# Sequence changes in a minibinder against a phage tail assembly chaperone

The target is the phage tail assembly chaperone protein (E, or 41 or 14) from Pseudomonadota.

Target sequence: MTMTIKLREPVQINGATVGVLHLRRPKVRDLEAIDKVAGETAKTVALIANLAEWTPDQVRELDAADFAAASKAVAEMLGNG

Starting minibinder sequence: SEEERKEYLKETLKAYEEARDLYQKYLDNPESASPDMLNPRYYKLGVNMLNFSKRKVKEVRKELKQ

A model of the two together, with the target as the first chain:
Amino acid sequence: MTMTIKLREPVQINGATVGVLHLRRPKVRDLEAIDKVAGETAKTVALIANLAEWTPDQVRELDAADFAAASKAVAEMLGNG
Amino acid sequence: SEEERKEYLKETLKAYEEARDLYQKYLDNPESASPDMLNPRYYKLGVNMLNFSKRKVKEVRKELKQ
Repeated sequence: MTMTIKLREPVQINGATVGVLHLRRPKVRDLEAIDKVAGETAKTVALIANLAEWTPDQVRELDAADFAAASKAVAEMLGNG
Repeated sequence: SEEERKEYLKETLKAYEEARDLYQKYLDNPESASPDMLNPRYYKLGVNMLNFSKRKVKEVRKELKQ
């Protein structure tokens, strides 16, 4: 199951213009991967990157409002309902 | 325009406020969080995400005042 965010500002991903961010539900391995990342911002970027299958640098290219929407979506997915 | 800037910042702020409230809820009420989030190993991750969201709320609120 994925969450889908329509981007205010499309991003270039490998030469293609992408206007939608797809985030899958976090798995334990995603939580393990970011546990060793230093810094709150870096952890958030890394988690979104794993869930979107983007690189961290590509996530850093998101418009600030789109990043905020992605951060909220991650929070929603970590809930039991 | 100034109206567009304010609406942009309000949208951004709302997203971070909602994230902050969710993470606080999970830490305060473990039954409300995914079992994967409740793993004691990841408690600190929850705290980190709460703190990130709190900091972003403060940052965007400051930008709204400018």

All structures here, and all judgments of whether a change strengthens, weakens or preserves binding, are computed rather than measured.

1. The first trial makes L22→F + Y26→L in the binder's first helix. L22 rests against target A75 and E76, while Y26 lies on target L78 and G79 and hydrogen-bonds to the backbone of A75 and G79. It would seem that the pair leaves predicted affinity far lower, so the starting design remains the incumbent, the best design so far. F22 keeps the leucine's partners, but L26 touches only L78 and has no hydroxyl to offer the target backbone. Those lost bonds are a plausible cause, although the two changes cannot be separated.

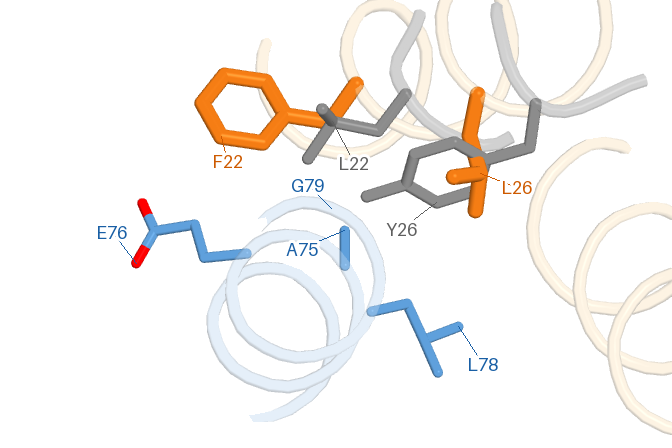
L22→F + Y26→L beside target A75, E76, L78 and G79, with old side chains in gray, new ones in orange and target residues in blue. Dashes in these pictures mark polar contacts in a single prediction; some don't hold up in repeat predictions, and the text doesn't count them.

2. L22→Y alone replaces the leucine that meets target A75 and E76. The variant is set against the incumbent, and its computed binding is found to be greatly inferior. Y22 additionally reaches target N80, but the binder's Y26 loses its contact with target L78 and its hydrogen bond to A75. The larger ring probably disturbs this neighbour, costing more than the added reach returns.

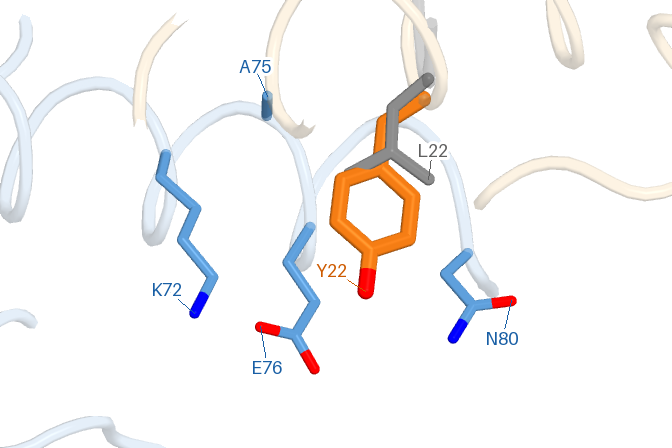
L22→Y with target K72, A75, E76 and N80.

3. E18→A + L22→V shortens two side chains in the first helix. E18 forms a salt bridge with target K72 but lies near the like-charged E76, and L22 touches A75 and E76. According to the prediction, the pair may render the binder less potent than the incumbent. A18 still touches K72, with neither the bridge nor the repulsion, and V22 exchanges E76 for G79. The binder's Y26 loses its hydrogen bonds to the target backbone, which may account for part of the decline.

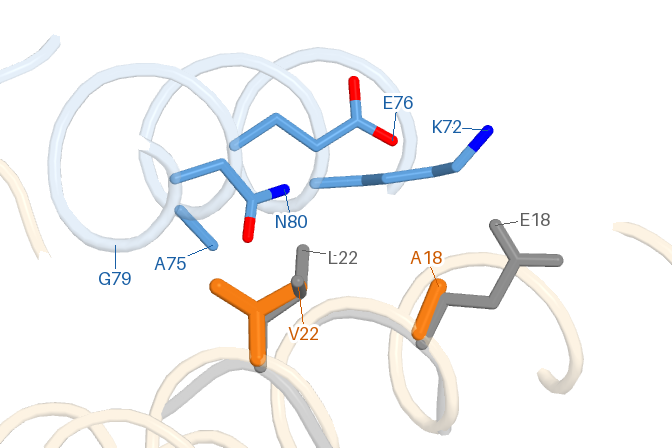
E18→A + L22→V with target K72, A75, E76, G79 and N80.

4. L45→F + R55→K moves to the second helix. L45 sits against target L31 and I34, and R55 forms a salt bridge with target E40 and a hydrogen bond with T41. The changes appear to leave modelled affinity much lower. F45 extends to target L47, V74 and L78, whereas K55 only grazes E40 and T41. Lysine keeps the charge but lacks arginine's reach and its broad hydrogen-bonding group, which could explain the loss. The phenylalanine may also crowd its site.

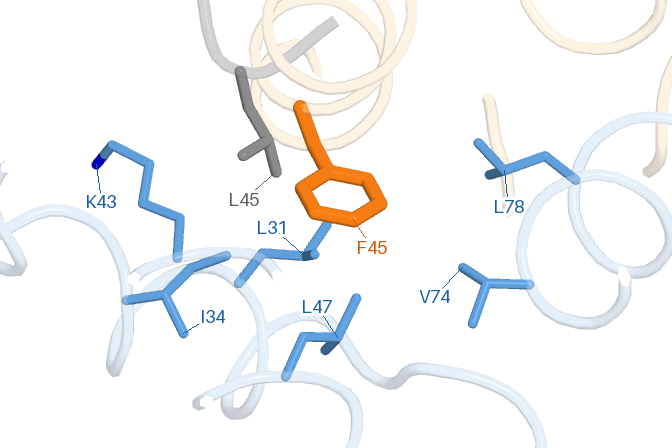
L45→F among target L31, I34, K43, L47, V74 and L78.

5. E31→M alters a residue in the binder's loop whose backbone hydrogen-bonds to target N80. Compared with the incumbent, the variant is indistinguishable in predicted binding, and it is not kept. M31 makes the same bond. Because the contact belongs to the main chain, the side chain seems to matter little.

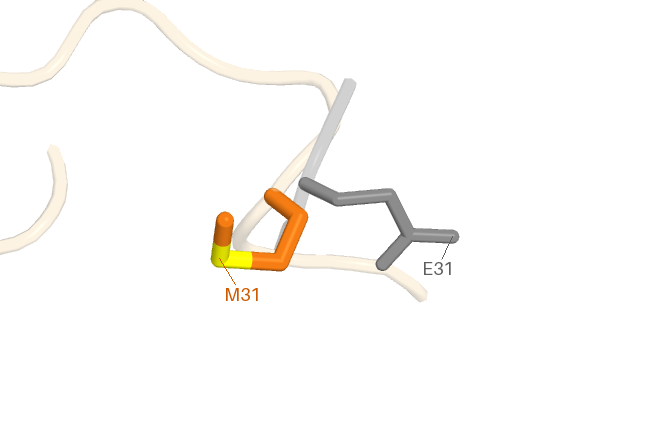
E31→M, with no target residue near enough to be drawn.

6. L38→T replaces a loop leucine that has no stable contact with the target. The change is expected to leave the binder about as potent as the incumbent, which stays. T38 is likewise clear of the target. Nearby, binder P35 gains a contact with target L31 as binder S34 loses one with L78, a small rearrangement of little apparent consequence.

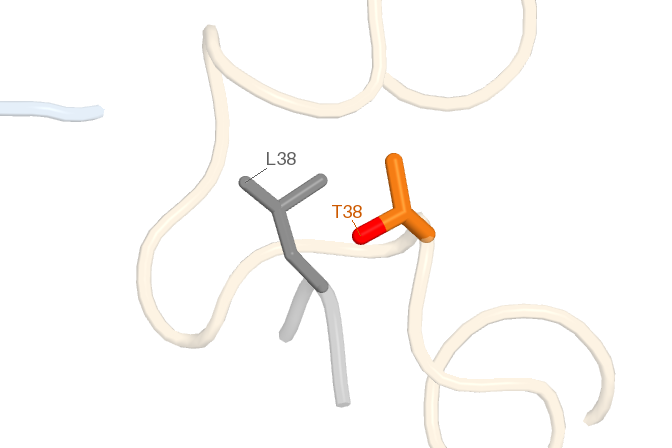
L38→T, with the old binder overlaid on the new pose and no target residue close enough to show.

7. Y26→D + P35→A replaces the tyrosine that engages target A75, L78 and G79, together with a loop proline that just brushes N80. It would seem that predicted affinity ends up far lower. D26 hydrogen-bonds to the backbone of target G79 and N80 but no longer engages A75 or L78, and A35 makes no lasting contact. Polar bonds may be a poor substitute for the ring's nonpolar surface, though removing the proline could also loosen the loop.

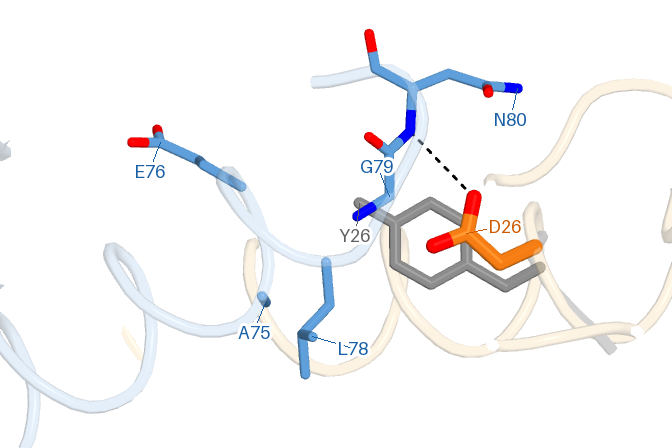
Y26→D with target A75, E76, L78, G79 and N80.

8. S34→E changes a loop serine that lies against target L78 and shares a main-chain hydrogen bond with it. Set against the incumbent, the variant shows greatly inferior computed binding. E34 forms a salt bridge with target R25 but gives up L78, and binder Y26 loses its bond to target A75. The long, charged side chain probably resettles the loop, and an exposed ion pair is unlikely to repay the loss of a close backbone fit.

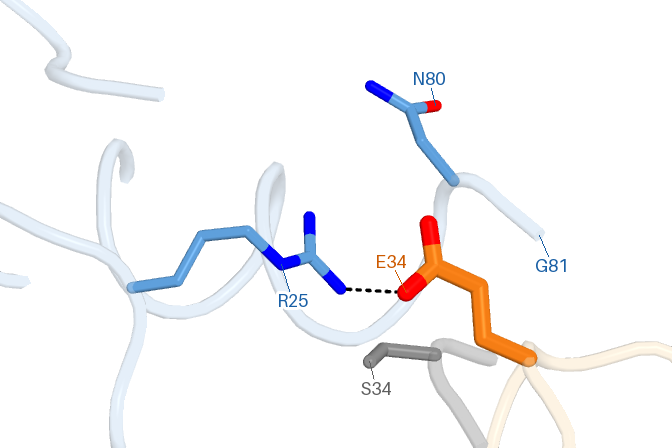
S34→E with target R25, N80 and G81, the old binder overlaid on the new pose.

9. L22→V now appears alone, at the leucine that spans target A75 and E76. The model suggests that it renders the binder far less potent. V22 reaches only A75. Valine is shorter and less suited to a helix, and since tyrosine also fares badly, the site seems to favor leucine's size and shape. The decline is larger than in trial 3, which hints that E18→A offset some of the damage there and that the E18 salt bridge is not essential.

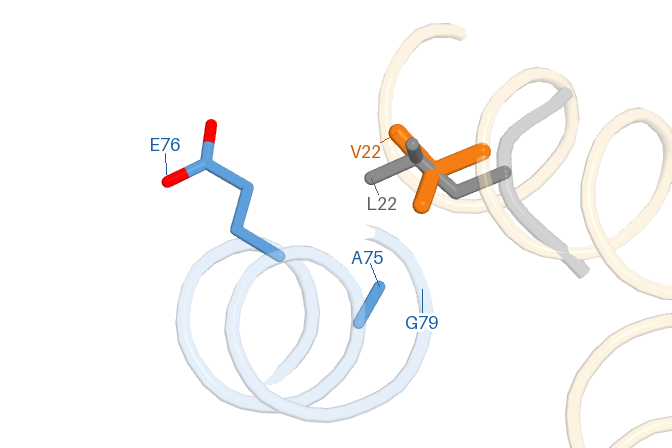
L22→V with target A75, E76 and G79.

10. Y26→W exchanges one aromatic residue for another, where the tyrosine covers target L78 and G79 and bonds to the backbone of A75 and G79. The change appears to leave predicted affinity lower. W26 retains the packing but not the hydrogen bonds. Taken with the leucine and aspartate variants, this suggests that the position benefits from a ring and a well-placed hydroxyl together.

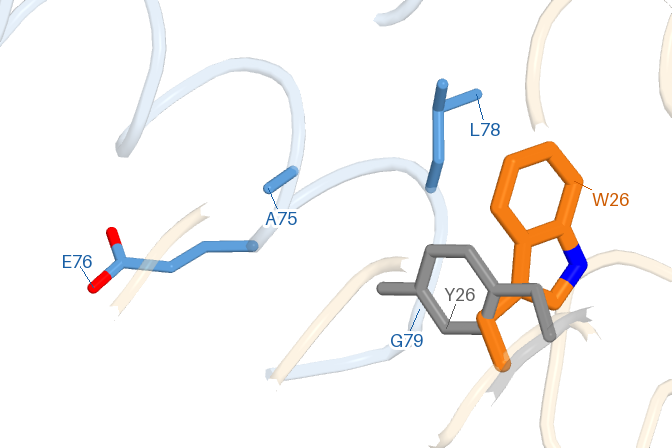
Y26→W with target A75, E76, L78 and G79.

11. Y23→W + F52→E alters both helices. Y23 contacts target A75 and L78, and F52 nestles among target E40, T41, T44 and F67. The variant's modelled binding is found to be inferior to the incumbent's. W23 keeps the same partners, while E52 gains a hydrogen bond to T44 but loses T41 and F67. Giving up aromatic packing and placing a negative charge beside target E40 is the likelier cause, although neither change is tested alone.

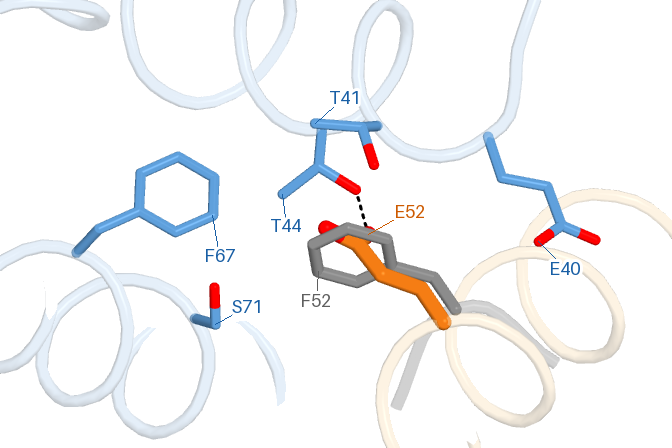
F52→E with target E40, T41, T44, F67 and S71.

12. G46→V replaces a glycine in the second helix that has no persistent contact with the target. The prediction is that it may render the binder more potent, and the variant becomes the incumbent. V46 makes no steady contact either, so direct interaction does not explain the gain. Elsewhere, binder Y16 meets target S71, Y23 bonds to the backbone of target A75 and R41 touches target E32, while binder S34 and M49 lose contacts. Replacing a flexible glycine may steady the helix or improve the binder's internal packing.

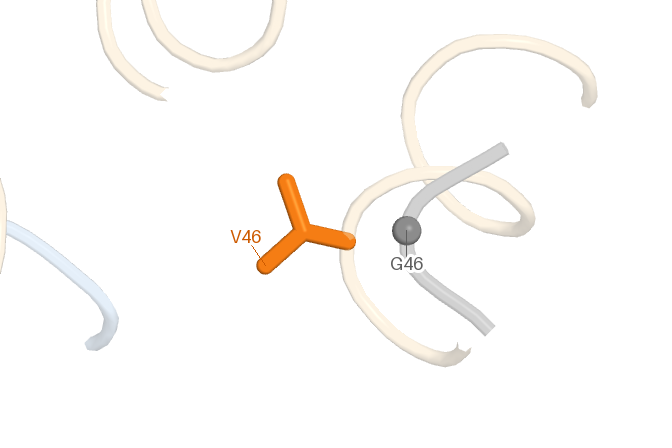
G46→V, with no target residue within drawing distance.

13. A33→I + K44→H is made on the design carrying V46. There, A33 shares a main-chain hydrogen bond with target N80, and K44 forms a salt bridge with target D35. It would seem that the pair leaves predicted affinity about where it was, and the incumbent stands. I33 only skims target L78, G79 and N80, H44 hydrogen-bonds to D35, and binder M37 gains contacts with target P26 and L78. The losses may be minor, or gains and losses may cancel.

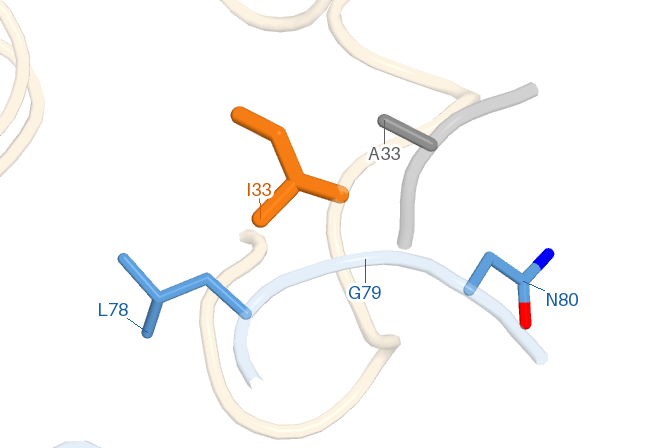
A33→I with target L78, G79 and N80.

14. A15→I + A19→L enlarges two alanines in the first helix. A15 touches target A68, and A19 lies at the fringe of target S71, K72 and A75. Measured against the incumbent only by computation, the variant's binding is inferior. I15 adds target K72 and L19 settles on S71, but binder Y16 loses S71, and binder Y23 loses L78 and its bond to A75. The extra bulk may hold the helix away from the target, though which change is responsible is unclear.

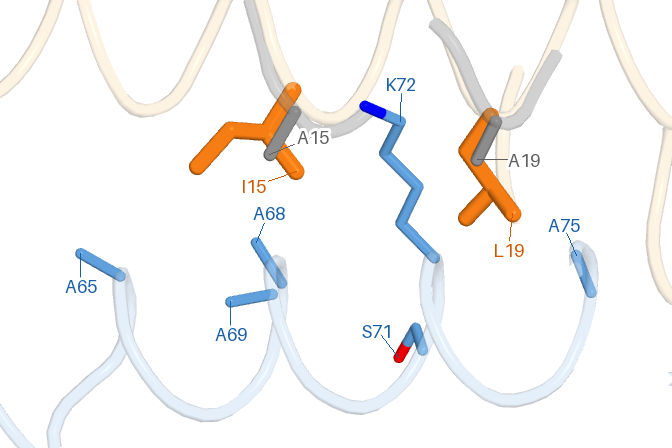
A15→I + A19→L with target A65, A68, A69, S71, K72 and A75.

15. Y42→K replaces a second-helix tyrosine that, in the incumbent, contacts target L31 and L78 and hydrogen-bonds to the L78 backbone. The change is predicted to render the binder less potent. K42 keeps all these interactions, so its own contacts do not explain the result. A flexible, charged chain may cover the leucines less well than a ring. Binder Y26 also loses its bond to target A75, and binder L45 parts from target L47.

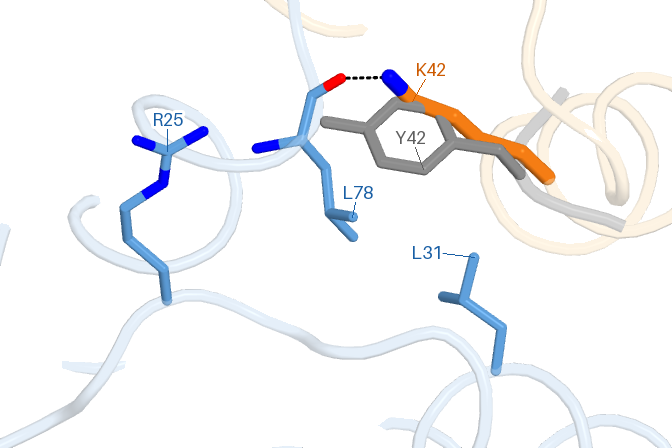
Y42→K with target R25, L31 and L78.

16. Y16→F + Y23→R changes two tyrosines in the first helix. Y16 lies against target A68 and S71, while Y23 contacts target A75 and L78 and bonds to the A75 backbone. The pair appears to leave predicted affinity far lower. The complex can no longer be modelled with confidence, so no new contacts can be assigned. Putting a charge against a nonpolar patch is the more drastic change, but the missing hydroxyl at position 16 cannot be excluded as a cause.

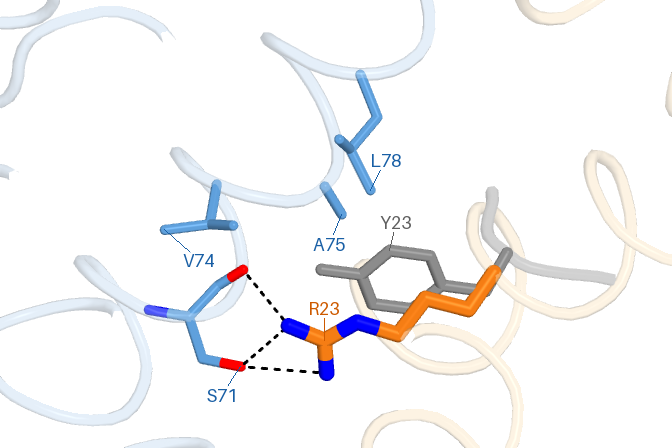
Y23→R with target S71, V74, A75 and L78.

17. T12→I + A15→D alters adjacent turns of the first helix, where T12 touches target A65 and A15 touches target A68. The variant is set against the incumbent, and its computed binding is found to be superior, so it takes over. I12 spreads across target A64, A65 and A68, and D15 keeps A68 while forming a salt bridge with K72. Isoleucine plausibly suits the alanine-rich surface, and aspartate complements the lysine as the isoleucine of trial 14 could not. Neither change can be credited alone.

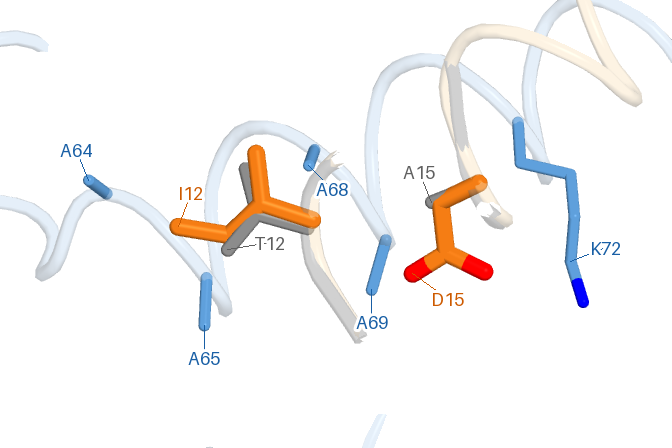
T12→I + A15→D with target A64, A65, A68, A69 and K72.

The best design overall carries T12→I + A15→D + G46→V. It is predicted to bind better than the starting design, and its interface is modelled with confidence.

Final minibinder sequence: SEEERKEYLKEILKDYEEARDLYQKYLDNPESASPDMLNPRYYKLVVNMLNFSKRKVKEVRKELKQ

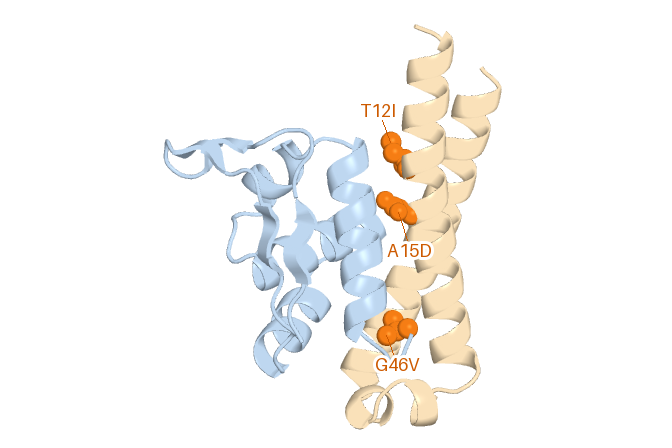
The final complex, with the target in pale blue, the binder in pale orange and the side chains that differ from the start as orange spheres.

The predictions favor a first helix that follows the target from D63 to its C-terminus. Binder Y8, never varied, meets target R8, D63 and A65. A nonpolar residue at binder position 12 over the target's alanines and an acidic one at 15 facing target K72 are favored as a pair. Around target A75 to G79, the preference is for leucine at binder position 22 and tyrosine at 26, with the tyrosines at 16 and 23 best retained.

In the second helix, the predictions favor tyrosine at 42 against target L31 and L78, and valine over glycine at 46. Paired changes suggest keeping L45, an aromatic residue at 52 beside target F67, and arginine at 55 for target E40 and T41. The binder's loop tolerates changes at 31 and 38, but favors serine over glutamate at 34. The things to avoid are resizing L22, adding bulk at 15 and 19 together, replacing interface rings with charged side chains, and trading close packing or backbone hydrogen bonds for an exposed salt bridge.